Scientist: The target is a cystatin domain-containing protein from the fish Sinocyclocheilus grahami, and the binder is a nanobody.

Target sequence: MSMPGGWSPVKPVTLEVIKICLEMRKQIEDNVENGSDSKVYIPLVYSSQIVNGTNYVVKVFLGGRDDGVCVHAKVHQALACSGGKLTLSGFQFPKTFGEPLNPF

Starting nanobody: QVQLQESGGGLVQAGGSLRLSCAASGSLSNILGSGWYRQAPGKEREFVAAINNGGGTLYADSVKGRFTISRDNAKNTVYLQMNSLKPEDTAVYYCAVYVDEDTPARYWGQGTQVTVSS

The predicted pose of the binder on its target:
């Protein structure tokens, strides 16, 4: 488990992180222009940081031509006692498939 | 449904090489990417490498320059060429594929052991 303020190693997305990405899908897609006709939205890897709640940075593959395009999205999940609300707190787009996921 | 079978693991001396294979079968038309992950005893499963259907590749910093992911679409097989192996690379290596469905899904293989002796 990460120390508060520290970011975890980059890990494969869990079912919980996939669920978070799906709940935030519209907000994430509204902020990016995808060059693909298909609606590709594949969360790949993530890192997390325990703060007042949890911050997630997630690399999401969006498809497209050639080796495709990704977004690196930052989502804050509030503490459960505060309702556990999800907020899109930042993103980096466009990202290449091969760019490493670095917390921001 | 996708079934994955890893092979190619084993015992190797430090500085040696191994090539892992991951053969996929079943419903393959929706596969958009494949990857390799590893888990050492007492540690969380960590990312190693990924390749998408367009040929883009991604590597963890710890393996970049030593490992190469590739695929053979005719055989529905993804490979991980592991060179300059270190004892720290000792782990169970898992293959995964990512599919495009109503809900994004990921399928795992059962894993293959890689042991690097000093």
């Amino acid at each position: 488990m990460s120390m508060p303020g520290g970011w975890s190693p980059v890990k494969p997305v869990t079912l919980e992180v996939i669920k978070i990405c799906l709940e935030m899908r519209k907000q994430i897609e509204d902020n990016v222009e995808n060059g693909s006709d298909s609606k590709v939205y594949i969360p790949l890897v993530y890192s997390s940081q325990i703060v007042n709640g949890t911050n997630y940075v997630v690399k999401v593959f969006l498809g497209g031509r050639d080796d495709g395009v990704c977004v690196h999205a930052k989502v804050h999940q509030a503490l459960a006692c505060s309702g556990g609300k999800l907020t899109l707190s930042g993103f980096q787009f466009p990202k290449t498939f091969g760019e490493p996921l670095n917390p921001f | 449904q996708v079934q994955l079978q890893e092979s190619g693991g084993g015992l190797v001396q430090a500085g040696g090489s191994l090539r892992l294979s991951c053969a996929a079968s079943g419903s393959l038309s929706n596969i958009l990417g494949s990857g390799w992950y590893r888990q050492a005893p007492g540690k969380e499963r960590e990312f190693v490498a990924a390749i998408n259907n367009g040929g883009g590749t991604l590597y963890a910093d710890s393996v970049k320059g030593r490992f190469t992911i590739s695929r053979d679409n005719a055989k529905n097989t993804v490979y991980l060429q592991m060179n300059s192996l270190k004892p720290e690379d000792t782990a169970v290596y898992y293959c995964a594929v990512y599919v495009d469905e109503d809900t994004p899904a990921r399928y795992w293989g059962q894993g293959t052991q890689v042991t690097v002796s000093s």

Where is the site?

Colleague: Numbering each chain sequentially, with no antibody scheme, it centers on target strand residues I42, L44, V45, K59 and F61. Around them lie a helix bearing I18 and L22, and loops carrying V10 to V13, the acidic D66 and D67, and F97. All structures and effects here are unverified predictions from a structural model.

Scientist: The starting nanobody is our template until something beats it. T57→Y in CDR2: keep or toss?

Colleague: Toss; predicted binding worsens. T57 only grazes target F97 and G98. The tyrosine design has no reliable pose, so the contacts can't explain the loss.

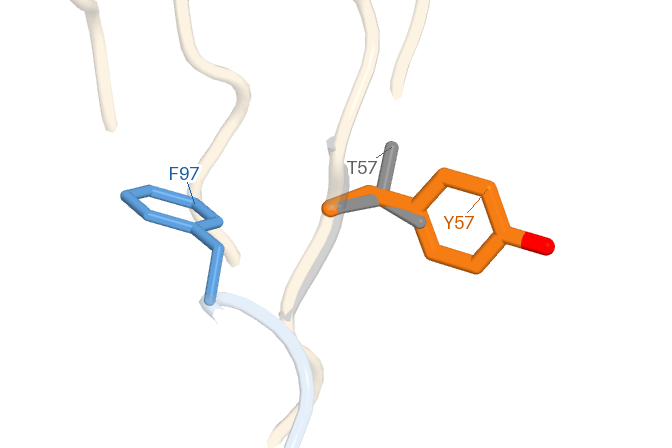
T57→Y overlaid on the template's pose near target F97, with the old side chain gray, the new one orange and target residues blue. In every panel, a dashed line is a polar contact in that particular model; the description keeps to bonds found in a majority of the models.

Scientist: Is the G54→V design a poorer binder than the template?

Colleague: Yes, it is predicted to be poorer. G54, in CDR2, lightly touches target D66 and D67, and with valine the model can't settle on a pose. A branched, nonpolar group may suit neither this loop's shape nor its acidic neighbors.

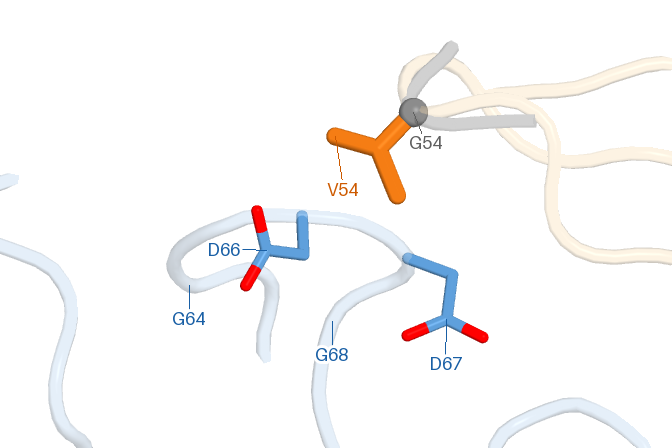
G54→V overlaid on the template's pose, with target G64, D66, D67 and G68.

Scientist: Is L32→I, in CDR1, tighter or looser?

Colleague: Looser, by prediction. L32 rests against target V40 and I42, while the isoleucine design has no trustworthy placement. Both side chains are hydrophobic and equal in size, so branching closer to the backbone may be the problem.

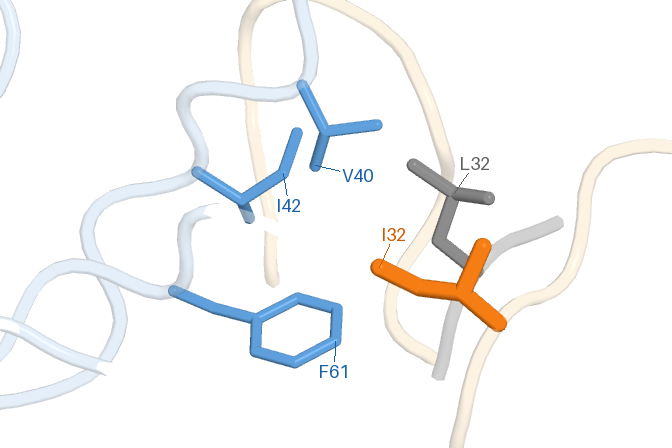
L32→I with target V40, I42 and F61.

Scientist: What does G33→Y, next door, do to binding strength?

Colleague: Computed binding strength decreases. G33 has no lasting contact with the target, and tyrosine leaves the pose uncertain. Its large ring may not fit there.

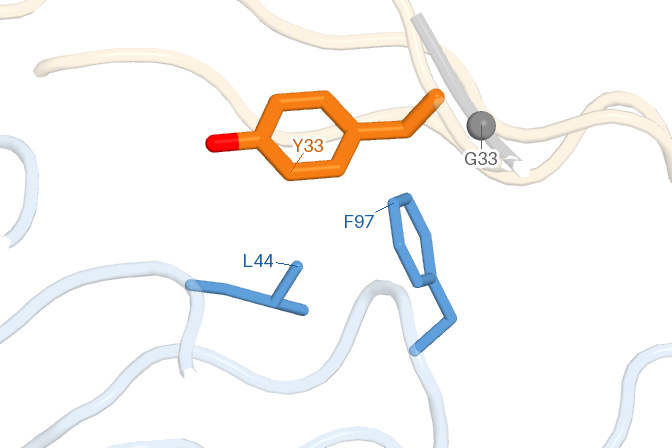
G33→Y with target L44 and F97.

Scientist: Would you keep or drop G55→R, in CDR2?

Colleague: Keep it; predicted binding improves greatly. G55 just brushes target D67, whereas R55 forms a salt bridge with target D66, and their backbones share a hydrogen bond. A positive charge plausibly complements this acidic loop. In the binder's framework, E44 and F47 also gain packing against target K11 and V10, respectively. This design becomes the template.

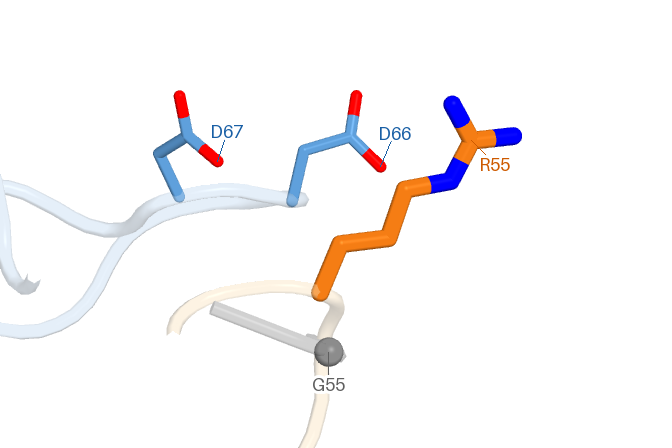
G55→R with target D66 and D67.

Scientist: Is G56→S likely to be harmful?

Colleague: Yes, it is expected to be very harmful. G56 sits at the edge of contact with target D67 and F97, and serine leaves no dependable pose. Glycine can adopt backbone angles that other residues resist, which CDR2 may need here.

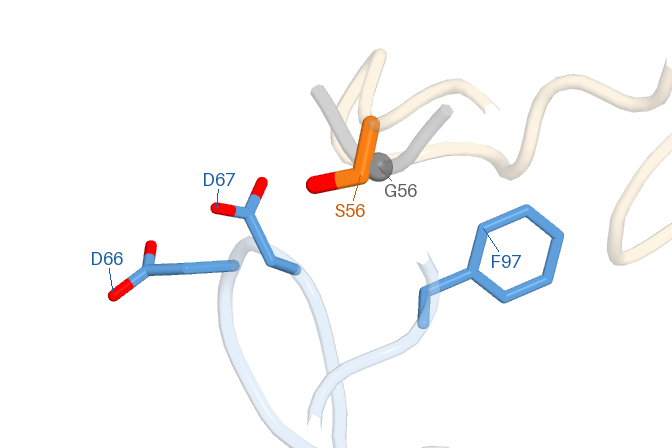
G56→S with target D66, D67 and F97.

Scientist: N52→T, also in CDR2: keep or toss?

Colleague: Toss; modelled binding is far worse. N52 lies against target F61 and F97 and hydrogen-bonds to the backbone of target D67. The threonine design can't be placed with confidence. Its shorter side chain probably can't do both jobs.

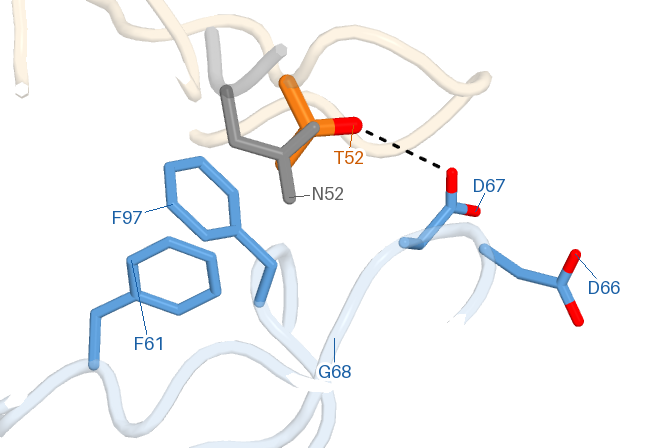
N52→T with target F61, D66, D67, G68 and F97.

Scientist: Is G33→I a poorer binder than the template?

Colleague: No, it is predicted to be better. Where glycine makes no stable contact, I33 nestles against target L44, F61 and F97. It seems to fill a hydrophobic hollow that doesn't accommodate tyrosine. Binder R106 also regains a hydrogen bond to the backbone of target V13. The template now carries I33 and R55.

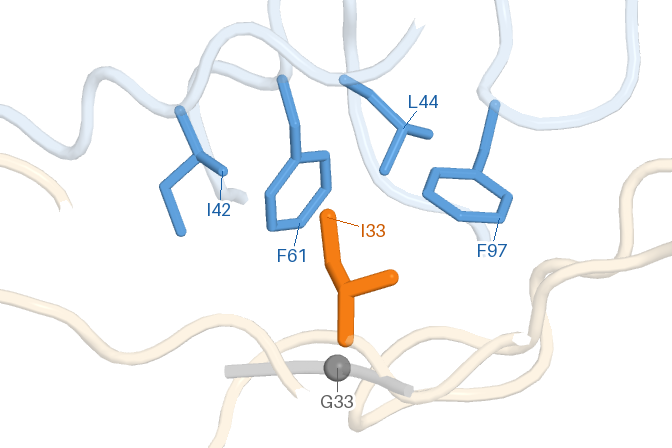
G33→I with target I42, L44, F61 and F97.

Scientist: Is I33→K tighter or looser?

Colleague: Much looser, the model predicts. The snug arrangement of I33 with target L44, F61 and F97 gives way to an uncertain pose. Burying a charge among those nonpolar side chains would probably be costly.

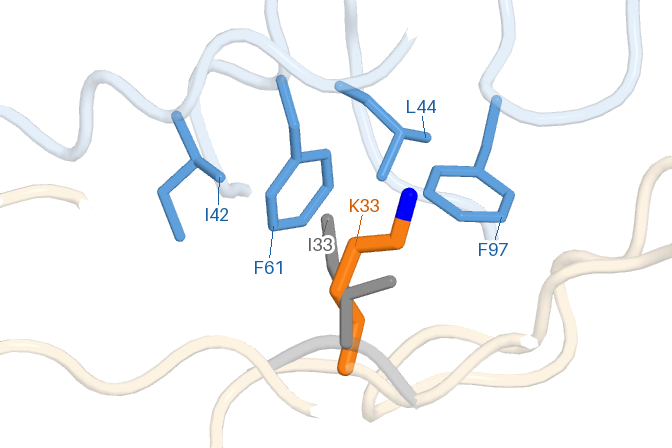
I33→K overlaid on the template's pose, with target I42, L44, F61 and F97.

Scientist: How does N52→S affect binding strength?

Colleague: Predicted binding strength decreases. Serine still meets target F97 but gives up asparagine's contact with F61 and its hydrogen bond to the D67 backbone. The backbones of binder R55 and G56 pick up hydrogen bonds to target D67, while R55 loses a salt bridge it makes with that residue in the current template. As with threonine, the shorter reach may be the trouble.

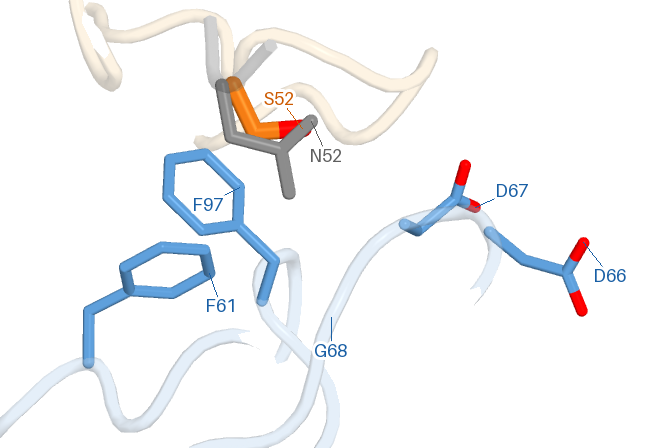
N52→S with target F61, D66, D67, G68 and F97.

Scientist: Would you keep or drop I33→L?

Colleague: Drop it; computed binding suffers badly. Leucine holds on to target L44 and F61 but trades F97 for I42. Binder L32 also loses target V40, and binder Y98 loses target L44. Moving the branch point apparently unsettles the neighbors, so hydrophobicity alone isn't enough here.

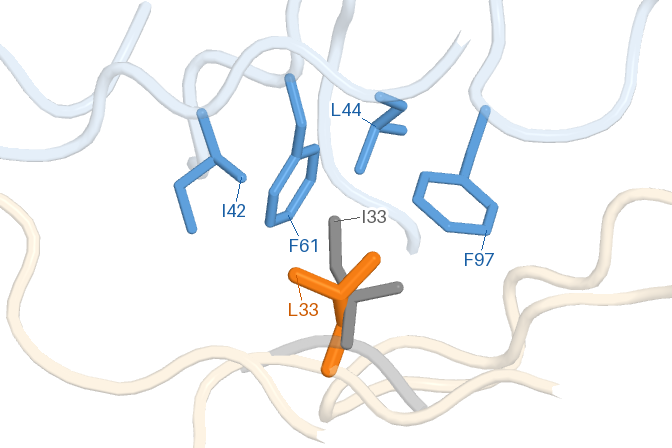
I33→L with target I42, L44, F61 and F97.

Scientist: Is G56→F likely to be harmful?

Colleague: Yes, the prediction is that it harms binding. Glycine only skims target D66, D67 and F97, while phenylalanine presses against those and G68. However, binder N52 loses target F61, and R55 loses its salt bridge to target D67. Taken with serine, this suggests that a side chain here disturbs CDR2, even when it adds contact.

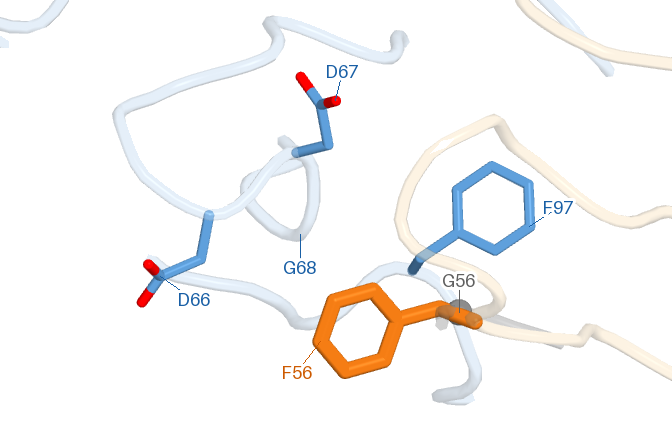
G56→F with target D66, D67, G68 and F97.

Scientist: P104→S, in CDR3: keep or toss?

Colleague: Toss; expected binding worsens. P104 leans on L22 in the target's helix, and serine makes no persistent contact. Binder E101 gains contact with target K39 and V40, and binder T103 with target I42, but that seems not to compensate. Proline's nonpolar ring may both cover the leucine and hold CDR3 in shape.

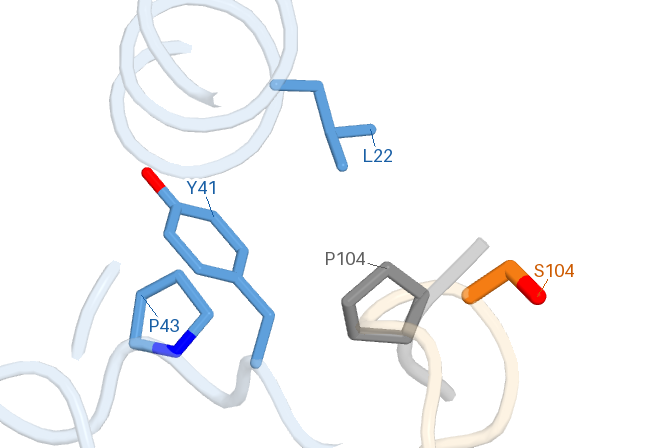
P104→S with target L22, Y41 and P43.

Scientist: Is R106→P, also in CDR3, a poorer binder than the template?

Colleague: No, it is modelled as a better one. Arginine's hydrogen bond to the backbone of target V13 disappears, and proline only grazes target V13 and I18. Binder R55 also loses its salt bridge to target D67, but binder Y98 gains a hydrogen bond to the backbone of target L44. Proline's own contacts hardly explain the gain; it may stiffen CDR3 in a shape that positions Y98. P106 joins I33 and R55 in the template.

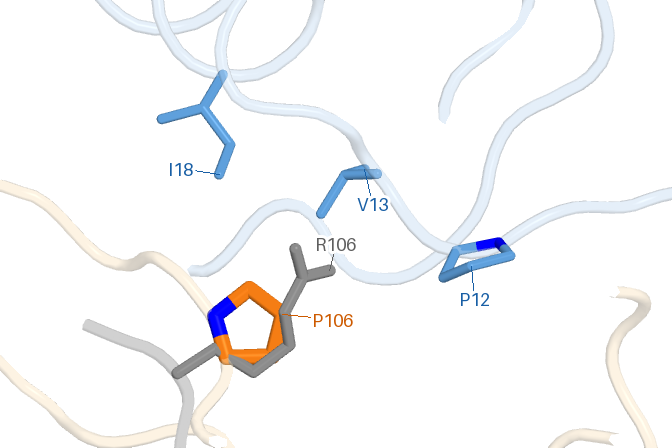
R106→P with target P12, V13 and I18.

Scientist: Is L58→R, in CDR2, tighter or looser?

Colleague: Far looser, according to the model. Like leucine, arginine lies against target K59, F97 and G98, but it brings a positive charge close to that lysine, and the two probably repel. Binder F47 also loses both its packing and its backbone hydrogen bond with target V10.

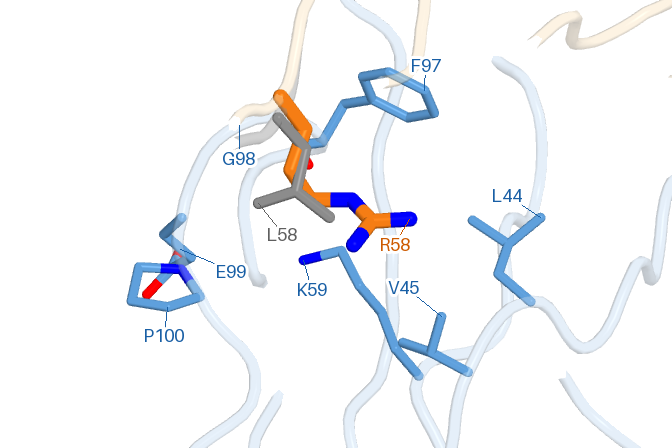
L58→R with target L44, V45, K59, F97, G98, E99 and P100.

Scientist: What is the impact of I33→W?

Colleague: Predicted binding strength falls sharply. Of isoleucine's partners, target L44, F61 and F97, tryptophan retains only L44. The backbone of binder R55 gains a hydrogen bond to target D67, but framework residues Y37, E44 and R45 lose their packing against target V45, K11 and P12, respectively. The bulky ring may shift the whole nanobody, which would also fit the tyrosine result.

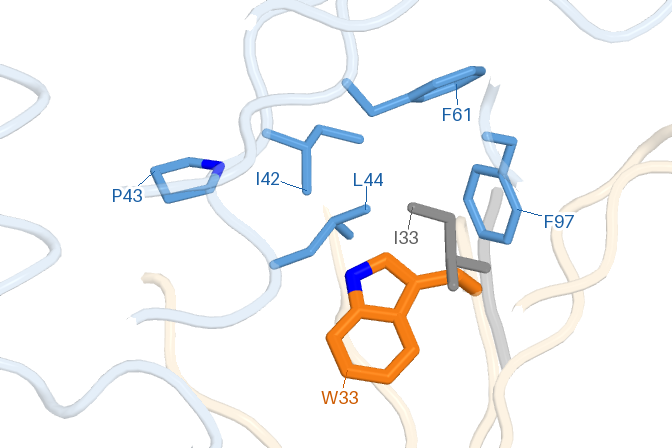
I33→W with target I42, P43, L44, F61 and F97.

Scientist: Would you keep or drop L58→A?

Colleague: Drop it; modelled binding suffers. Alanine still touches target F97 and G98 but no longer reaches K59, and binder F47 loses its packing against target V10. Together with arginine, this suggests the position needs a sizeable, uncharged side chain.

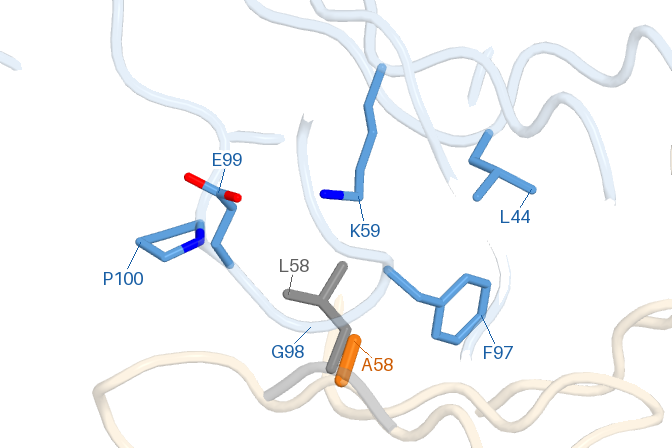
L58→A with target L44, K59, F97, G98, E99 and P100.

Scientist: Which design is best overall?

Colleague: The one combining G33→I, G55→R and R106→P. It is predicted to bind far better than the starting nanobody, and its interface is modelled with confidence.

Final sequence: QVQLQESGGGLVQAGGSLRLSCAASGSLSNILISGWYRQAPGKEREFVAAINNGRGTLYADSVKGRFTISRDNAKNTVYLQMNSLKPEDTAVYYCAVYVDEDTPAPYWGQGTQVTVSS

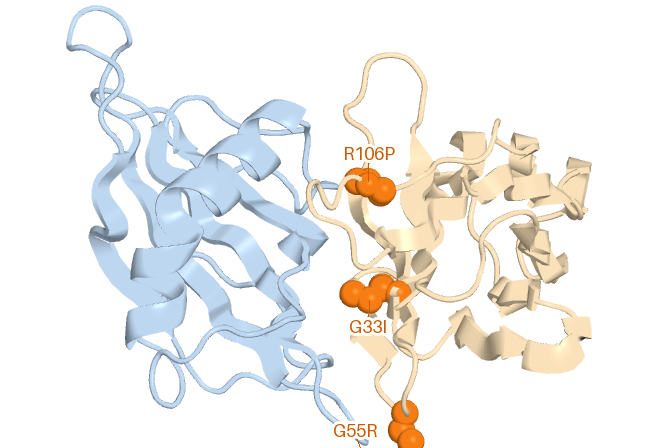
The final complex, with the target pale blue, the binder pale orange and the side chains that differ from the start shown as orange spheres.

Scientist: So what does this target want from a binder?

Colleague: The predictions favor precisely shaped hydrophobic side chains over the target's strands. Binder I33 fits against target L44, F61 and F97, and binder L32 covers target V40 and I42. Swapping leucine and isoleucine is disfavored at both positions, as are lysine and large aromatic rings at 33.

In CDR2, they favor arginine at 55, paired with target D66, and asparagine at 52, reaching both the target's aromatic rings and its D67 backbone. Binder L58 supplies uncharged bulk beside target K59, where a positive charge is best avoided. Glycine is preferred over the substitutions tried at 54 and 56, and threonine over tyrosine at 57.

In CDR3, they favor proline at 104, against the target's helix, and at 106, possibly for loop shape, with binder Y98 lying on target I42 and L44. Framework residues Y37, E44, R45, F47 and W108, none of them varied here, complete the interface along target V10 to P12 and V45. Throughout, the predictions favor substitutions that preserve most of the surrounding fit, so avoid judging a side chain by its own contacts alone.